# Mutating a minibinder against an HNH endonuclease

The starting design is a 67-residue minibinder modelled against an HNH endonuclease from Actinomycetes, possibly just one domain of that protein.

Target sequence: MVGRGVGVTAGLAGRPTLGGLPVPFACEDDGGALDHSHVVKKRAIRCALSRVCGICGEPLTRPVAFIGGSEEAEAGAFDFPPTHLHCAQEALDLFAPIGGRHLGHAEPPLTWAIVTTGGFDLIRPTRRGDPVHFRPNSVLETQLVD

Starting binder: NPDDELFKLIEKLIEEEYQEQKKKGADEDFPESLLDELAEYVNKNRIKSREALEKAAKKVSREIQAQ

Structure prediction before any mutation:
């Protein structure tokens, strides 16, 4: 098990499952309801303000990663909250080959991306009820994953 | 978890402000509006103290209700 050392989290392996697949922390509400295709707004905000990973729910390290479609990376605005880099990579390894509704996406993006950044801004929605967004503000690397 | 204490305080402040603004006509959508705006404000301004957060919550709460 490469990468399992002191301070390294289990990533998706420790998450509850739905349909046999682990569900990220940000896709579980406070009552324990799970939805692969939905980022819970309150959880996403908690991830940003308390600096916890949207995938595993453990404290973030530096730098942080954002996972989404290549269109989100190009726009510099992500719906999924900040994560550990290793959690984002593990999530893509699991979910990208399957397709479908995962990582808070109702439809799989054509190309997945991971943006690594030193920091980010939390952006409120313009319309009540809409999700918040995350804008990386100190980008270090953009990785496209086919 | 000490990192989560600020978020717990945000949740408490939202409920307190809602109970006050409800007396002044705020509807059931007010708590989510306050969460959105307060969270953005807290993140942008790097608010880390209880006192600064309490002040921010009252400021943002009044601004939402004045709209």
């Amino acid at each position: 098990m490469v990468g399992r050392g002191v301070g390294v989290t289990a990533g998706l392996a420790g998450r509850p499952t739905l349909g046999g697949l682990p569900v990220p922390f940000a896709c579980e509400d406070d009552g324990g309801a799970l939805d692969h295709s939905h980022v819970v707004k309150k959880r996403a905000i908690r991830c940003a303000l308390s600096r916890v990973c949207g995938i595993c729910g453990e404290p973030l390290t530096r730098p942080v990663a954002f996972i989404g479609g290549s269109e989100e990376a190009e726009a510099g605005a992500f719906d999924f909250p900040p994560t550990h880099l290793h959690c984002a990579q593990e999530a893509l390894d699991l979910f990208a080959p399957i397709g479908g509704r995962h990582l808070g996406h109702a439809e799989p993006p054509l190309t997945w991306a991971i943006v690594t950044t030193g920091g980010f801004d939390l952006i409120r929605p313009t319309r009540r009820g809409d999700p918040v967004h995350f804008r990386p503000n100190s980008v270090l690397e953009t990785q496209l994953v086919d | 978890n000490p990192d989560d204490e600020l978020f717990k305080l945000i949740e408490k402040l939202i409920e307190e402000e809602y109970q006050e603004q409800k007396k002044k006509g705020a509807d059931e959508d007010f708590p989510e509006s306050l969460l959105d705006e307060l969270a953005e404000y807290v993140n942008k301004n790097r608010i880390k103290s209880r006192e600064a957060l309490e002040k921010a919550a009252k400021k943002v709460s009044r601004e939402i209700q004045a709209q």

On the binder's first helix, F7 rests against target K42, I45 and R46, while D3 and D4 hydrogen-bond to target S50. Binder D4 and E11 form salt bridges with target R46 and K42, respectively. Along the second helix, binder L35 and A39 cover target I45, and N43 meets target L122. Acidic binder residues pair with further positive charges: D27 and D29 with target R128, E32 and D36 with target K41, and E40 with target R124.

All structures here are computed, and any gain, loss or retention of binding is likewise calculated rather than measured. Each round mutates the baseline, meaning the best design so far.

## Round 1: E40Q

Problem: What happens when E40Q removes a charge from the second helix?

Solution: Predicted affinity is about the same, so the baseline stays. Binder Q40 loses the salt bridge to target R124 but still lies against that residue and hydrogen-bonds to its backbone. The charge itself seems dispensable.

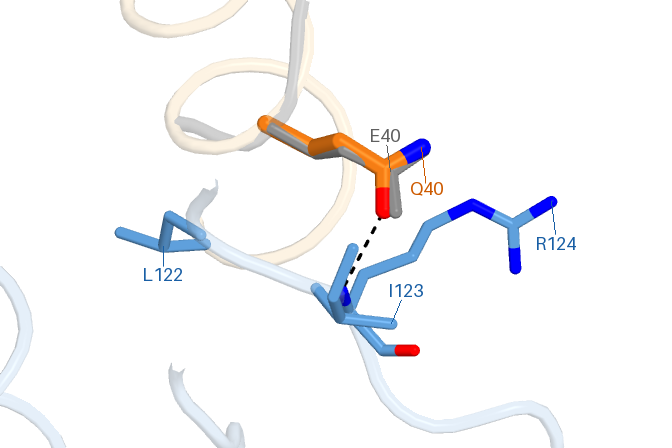
E40Q near target L122, I123 and R124, with the old side chain gray, the new one orange and target residues blue. Throughout, dashed lines are the polar contacts of just the one model drawn; the text goes by what most predictions agree on, which may be fewer bonds.

## Round 2: D29N/E32D/D36A

Problem: How does the binder fare with D29N/E32D/D36A, which removes two acids and shortens another?

Solution: Predicted affinity hardly moves, and the baseline stands. Binder N29 gives up the salt bridge to target R128, and A36 the one to target K41. Binder D32 still pairs with K41, which may be enough to satisfy that lysine.

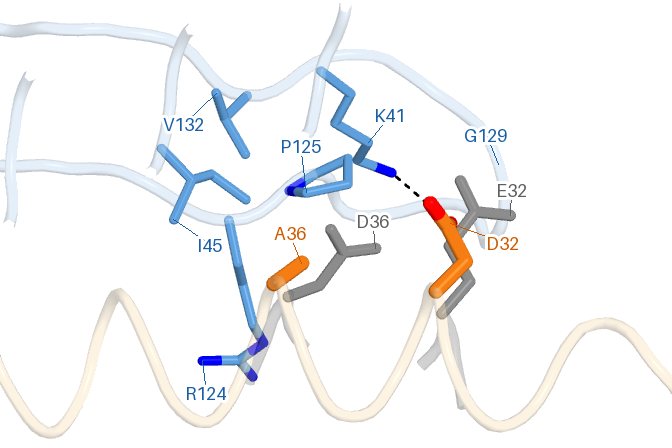
D36A and E32D with target K41, I45, R124, P125 and V132.

## Round 3: E37W

Problem: What does E37W, a large aromatic replacing an acid, do?

Solution: Predicted affinity is much higher, and this becomes the baseline. Binder residue 37 lies against target R124 both before and after, so the contacts alone do not explain the gain. Plausibly, the broad indole ring covers the arginine better and offers a cation–π interaction.

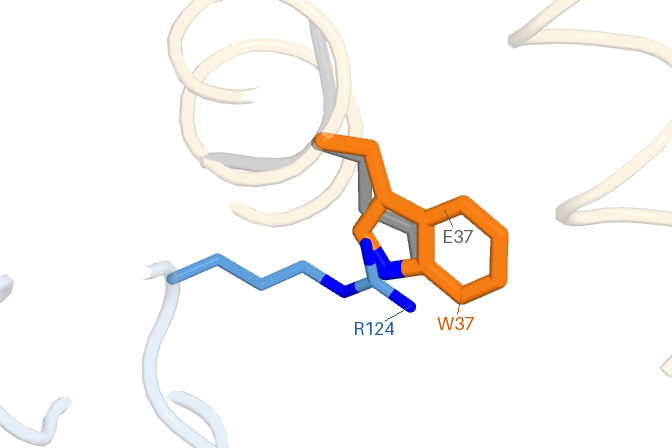
E37W beside target R124.

## Round 4: F7S/E32D/D36K

Problem: What follows from F7S/E32D/D36K, which alters both helices?

Solution: Predicted affinity is far lower, and the mutations are dropped. No reliable binding arrangement emerges. Serine lacks the ring that binder F7 lays across target K42, I45 and R46, while binder K36 replaces a partner of target K41 with a like charge. Either could be responsible.

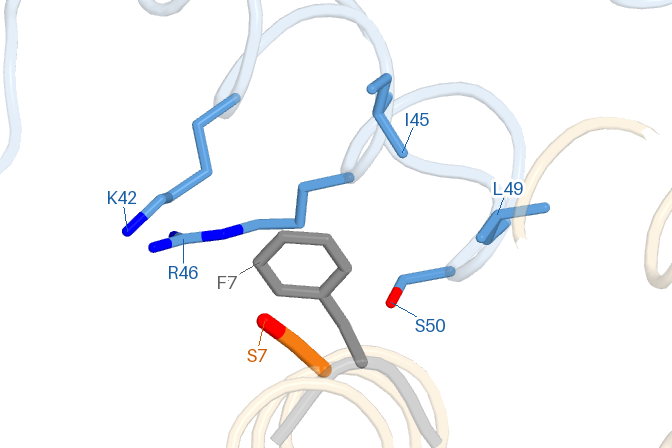
F7S, laid onto the earlier design's pose, with target K42, I45, R46 and S50.

## Round 5: E11K

Problem: How does E11K, a charge reversal on the first helix, affect the design?

Solution: The result is much lower predicted affinity, so E11 stays. The variant cannot be placed with confidence. Binder E11 sits near the like charge of target D30 but forms a salt bridge with target K42. Trading that attraction for repulsion apparently outweighs any relief near D30.

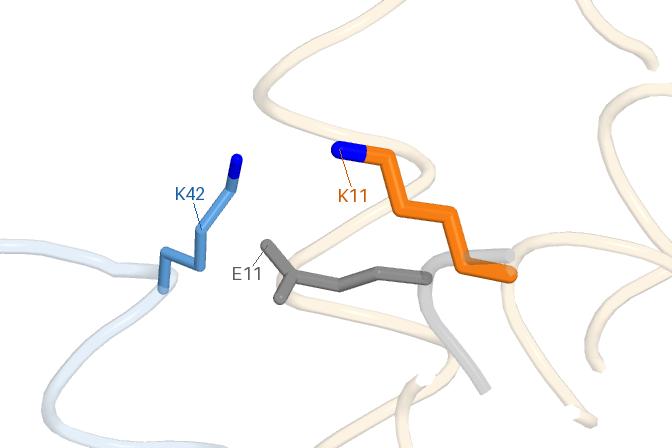
E11K, laid onto the earlier design's pose, beside target K42.

## Round 6: D3Y

Problem: What comes of D3Y, near the binder's N-terminus?

Solution: Predicted affinity is essentially unchanged, and D3 is kept. Binder D3 touches target S50 and makes a backbone hydrogen bond with it. Y3 instead rests on target S50 and R51, while binder N1 bonds to the S50 backbone. The exchange looks roughly even.

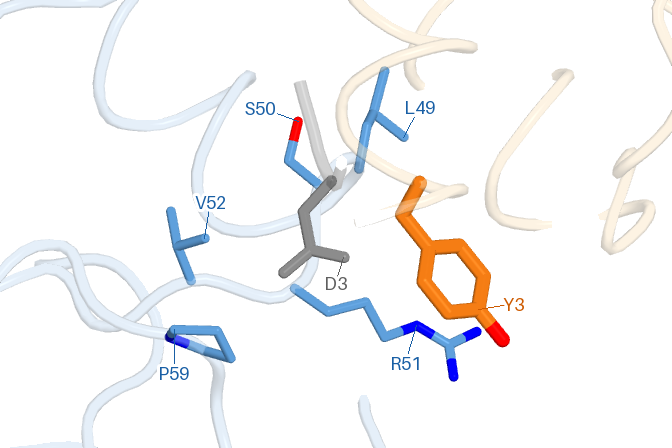
D3Y with target L49, S50, R51 and V52.

## Round 7: K48R

Problem: Does K48R, swapping basic residues in a loop, matter?

Solution: Predicted affinity stays level, leaving the baseline in place. Binder K48 has no lasting target contact. R48 approaches the like charge of target R51, and binder D4 loses its hydrogen bond to target S50, both without evident cost.

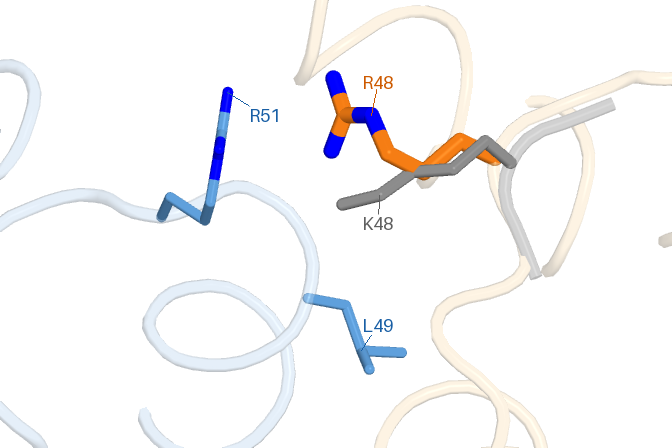
K48R near target L49 and R51.

## Round 8: E32K

Problem: What is the effect of E32K, a charge reversal on the second helix?

Solution: Predicted affinity is sharply lower, and the mutation is discarded. Binder E32 forms a salt bridge with target K41, whereas the lysine variant finds no convincing pose. Repulsion is the likely cause, consistent with round 2, where aspartate preserves the pairing.

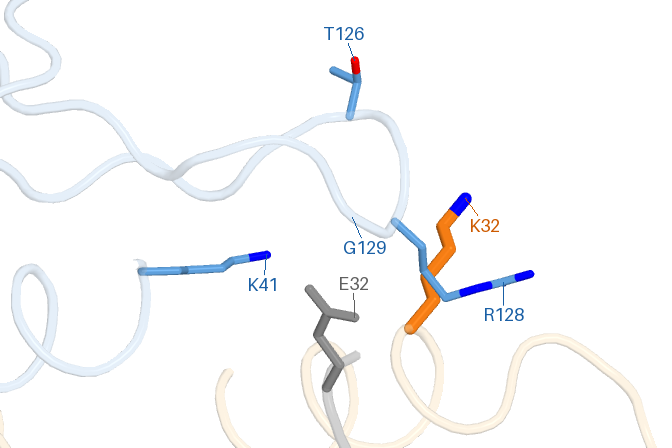
E32K, laid onto the earlier design's pose, with target K41, T126, R128 and G129.

## Round 9: N1V/A39Y/E40R

Problem: How does N1V/A39Y/E40R compare with the baseline?

Solution: Its predicted affinity is far lower, so nothing carries forward. The modelled complex is unreliable. Tyrosine may crowd the spot where binder A39 meets target I45 and L122, and binder R40 may repel target R124, the former partner of E40. Binder N1 only grazes target V52. The three effects cannot be separated.

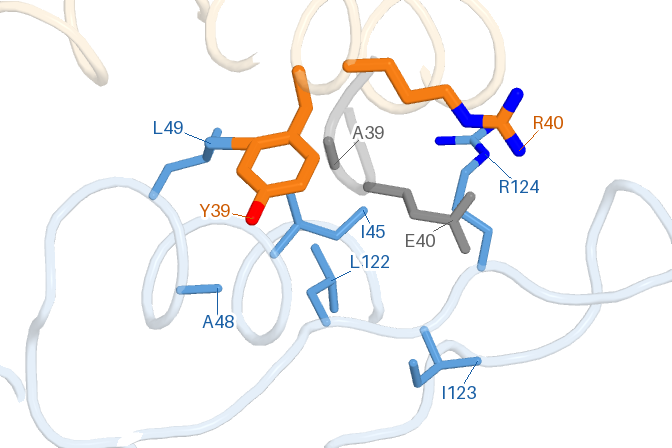
A39Y and E40R with target I45, L49, L122 and R124.

## Round 10: F7H/D29L/A39N

Problem: What results from F7H/D29L/A39N?

Solution: Predicted affinity is again much lower, and the baseline holds. No dependable pose is found. Binder H7 and N39 replace nonpolar neighbours of target I45 with polar ones, which may be costly to bury. Binder L29 also cannot form the salt bridge to target R128, though round 2 tolerates that loss.

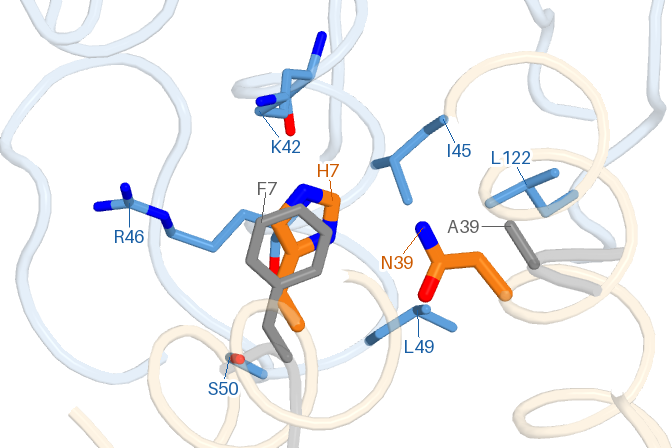
F7H and A39N, laid onto the earlier design's pose, with target K42, I45, R46 and L122.

## Round 11: D36E

Problem: What happens when D36E lengthens an acid by one carbon?

Solution: Predicted affinity is similar, so D36 remains. Binder E36 keeps the salt bridge to target K41 and the contact with target P125, and adds packing against K41. Either length seems to fit.

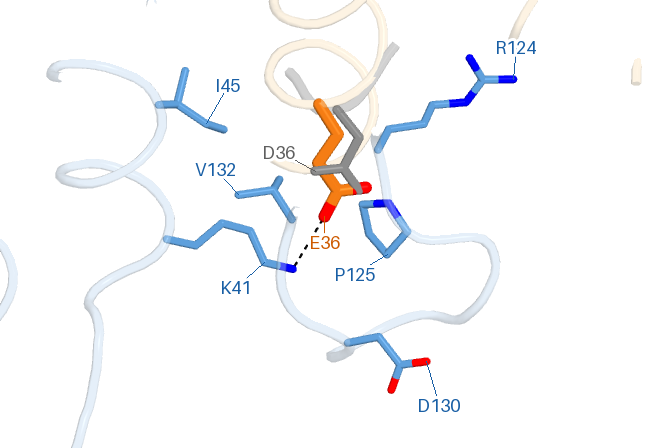
D36E with target K41, I45, R124 and P125.

## Round 12: F7Y/D29G/D36V

Problem: Where does F7Y/D29G/D36V leave the design?

Solution: Predicted affinity is lower, and the set is rejected. Binder Y7 keeps target R46 but shifts from target K42 and I45 to L49. Binder G29 loses its salt bridge to target R128, although D27 gains one. Binder V36 leaves target K41 and P125 for R124 and V132. Since round 2 tolerates losing both acids, the shifted ring is a reasonable but unproven suspect.

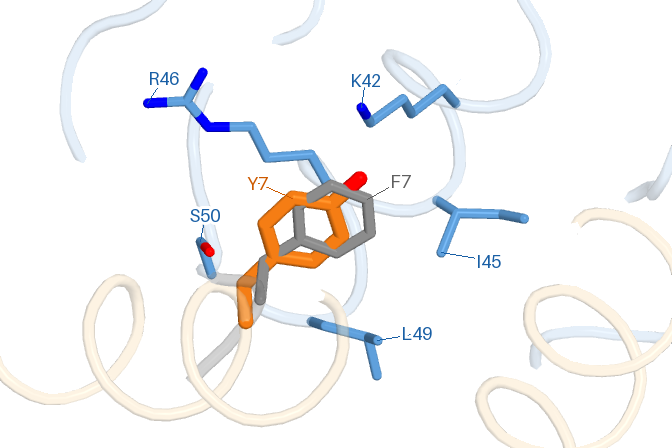
F7Y with target K42, I45, R46 and L49.

## Round 13: D3Y/A39D/N43Q

Problem: What does D3Y do in the company of A39D/N43Q?

Solution: Together they give far lower predicted affinity, and none is kept. The binder's placement becomes uncertain. D3Y alone is neutral, pointing toward the other mutations. Binder D39 would put a charge against nonpolar target I45 and L122, while the longer Q43 might disturb the contact that N43 makes with L122.

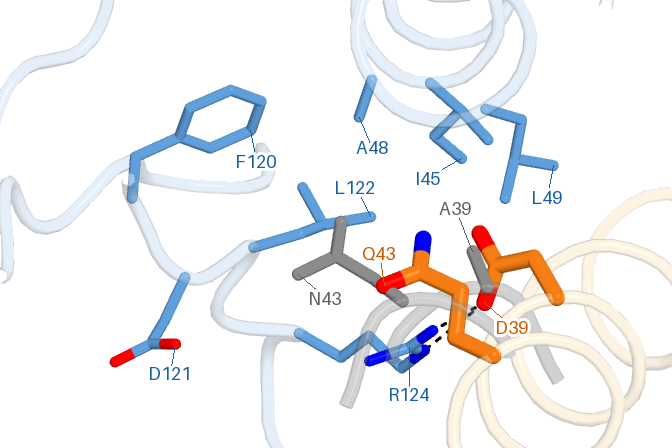
A39D and N43Q with target I45, F120, D121 and L122.

## Round 14: I10A/S33E/N43H

Problem: How does the design respond to I10A/S33E/N43H?

Solution: Predicted affinity is higher, and all three mutations join E37W in the new baseline. Binder N43 rests only on target L122, whereas H43 spans target F120, D121 and L122 and hydrogen-bonds to the F120 backbone. Binder S33 merely brushes target R128, but E33 packs against it and forms a salt bridge. Binder D27 also gains a bridge to R128 as D29 loses its own. Binder A10 gives up a faint contact with target L49. The strand contacts and the new charge pairs could both help, but no mutation is isolated.

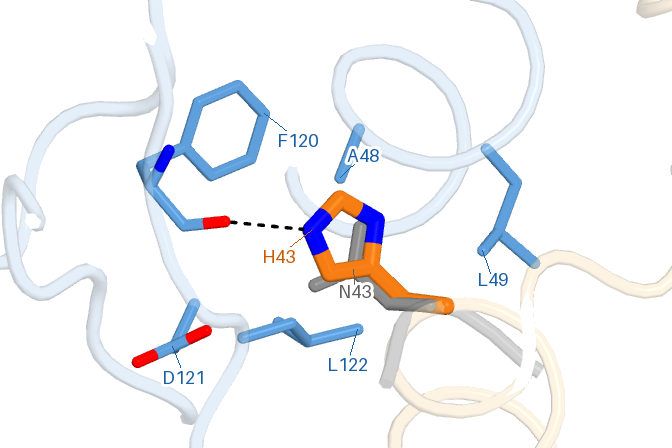
N43H with target F120, D121 and L122.

## Round 15: F7E/E11R/F30Y

Problem: What is the outcome of F7E/E11R/F30Y?

Solution: Much lower predicted affinity leaves the baseline untouched. No trustworthy pose appears. Binder E7 replaces the ring over target I45 with a charge, and R11 turns the salt bridge with target K42 into likely repulsion, echoing round 5. Binder F30 has only a glancing contact with target R128.

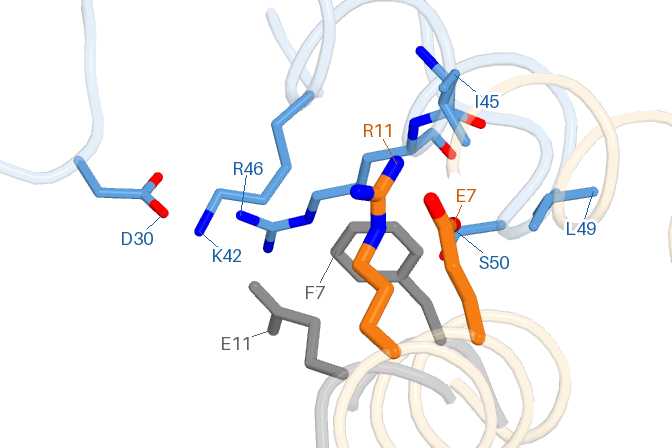
F7E and E11R, laid onto the earlier design's pose, with target D30, K42, I45 and R46.

## Round 16: L35S/D36S/A39F

Problem: What happens when L35S/D36S/A39F redistributes bulk along the second helix?

Solution: Predicted affinity is far lower, so the mutations are set aside. Binder L35 covers target K42 and I45, but S35 scarcely reaches I45. Binder S36 trades the salt bridge with target K41 for a hydrogen bond and leaves target P125. Binder F39 keeps target I45 and adds L49. Lost nonpolar cover at 35 or crowding at 39 could explain the decline.

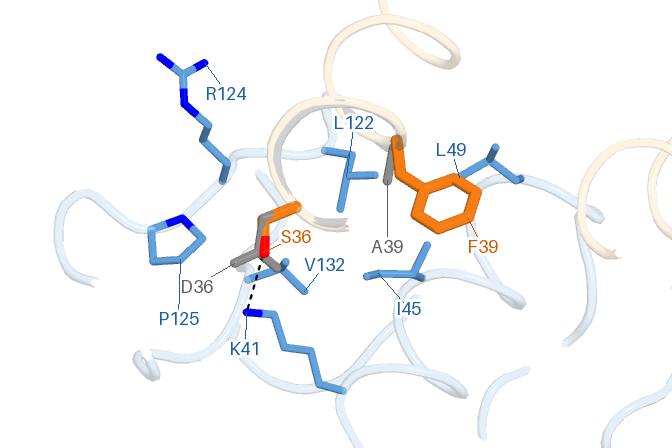
D36S and A39F with target K41, I45, L49 and P125.

## Round 17: L35M

Problem: How does L35M, exchanging nonpolar side chains, fare?

Solution: Predicted affinity is comparable, and L35 is retained. Binder M35 no longer packs against target K42 but still covers target I45, suggesting that the nonpolar contact matters more than the exact shape.

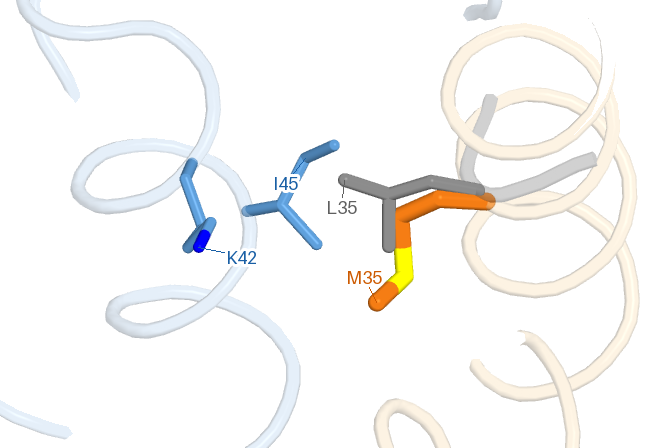
L35M beside target K42 and I45.

## Round 18: F30Y

Problem: What does F30Y do on its own?

Solution: There is no appreciable change in predicted affinity, so the baseline stays. Either binder ring only skims target R128. This suggests that the loss in round 15 comes from the other mutations.

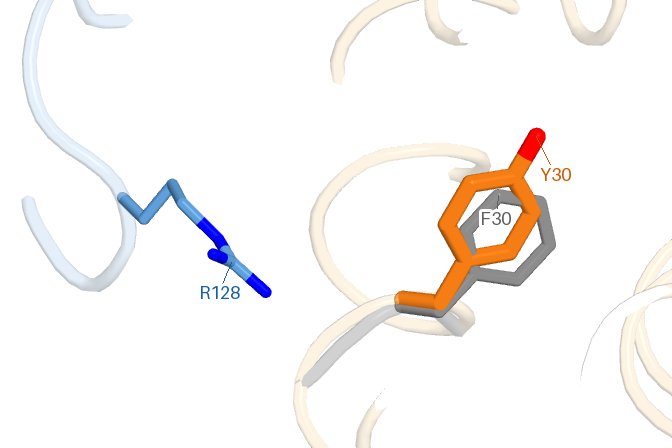
F30Y near target R128.

## The resulting design

The best design is the round 14 baseline, I10A/S33E/E37W/N43H. Its predicted affinity is much higher than that of the start, and its interface is modelled with confidence.

Final binder: NPDDELFKLAEKLIEEEYQEQKKKGADEDFPEELLDWLAEYVHKNRIKSREALEKAAKKVSREIQAQ

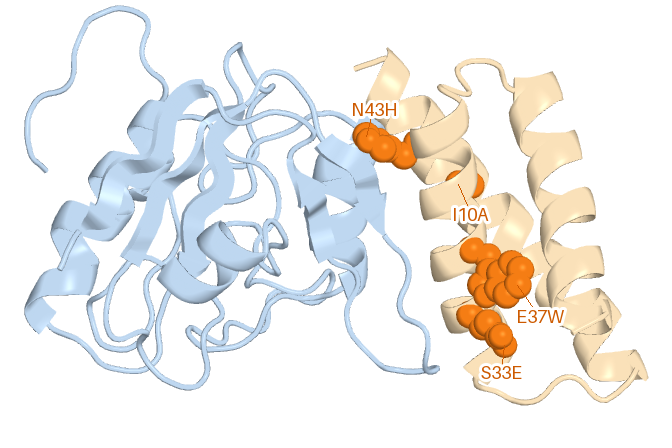
The whole final complex, with the target pale blue, the binder pale orange and side chains that differ from the start as orange spheres.

## What this target wants

The predictions favor nonpolar cover over target I45: phenylalanine at binder position 7, leucine or methionine at 35, and alanine at 39. Every variant altering 7 or 39 fares worse, although each also carries other mutations.

Around that patch, the predictions favor acids facing the target's basic residues, especially at binder 11, opposite target K42, and binder 32, opposite target K41. Acids at binder 29, 36 and 40 appear less essential, and positions 3, 30 and 48 tolerate the single substitutions tried.

The clearest predicted gain comes from tryptophan at binder 37, against target R124. Histidine at binder 43, along the target's F120–L122 strand, and glutamate at binder 33, beside target R128, are favored as part of a combination with I10A.

Above all, the predictions argue against positive charge at binder 11 or 32. More tentatively, they disfavor it at 36 and 40, along with polar residues at 7 or 35 and anything bulky or polar at 39.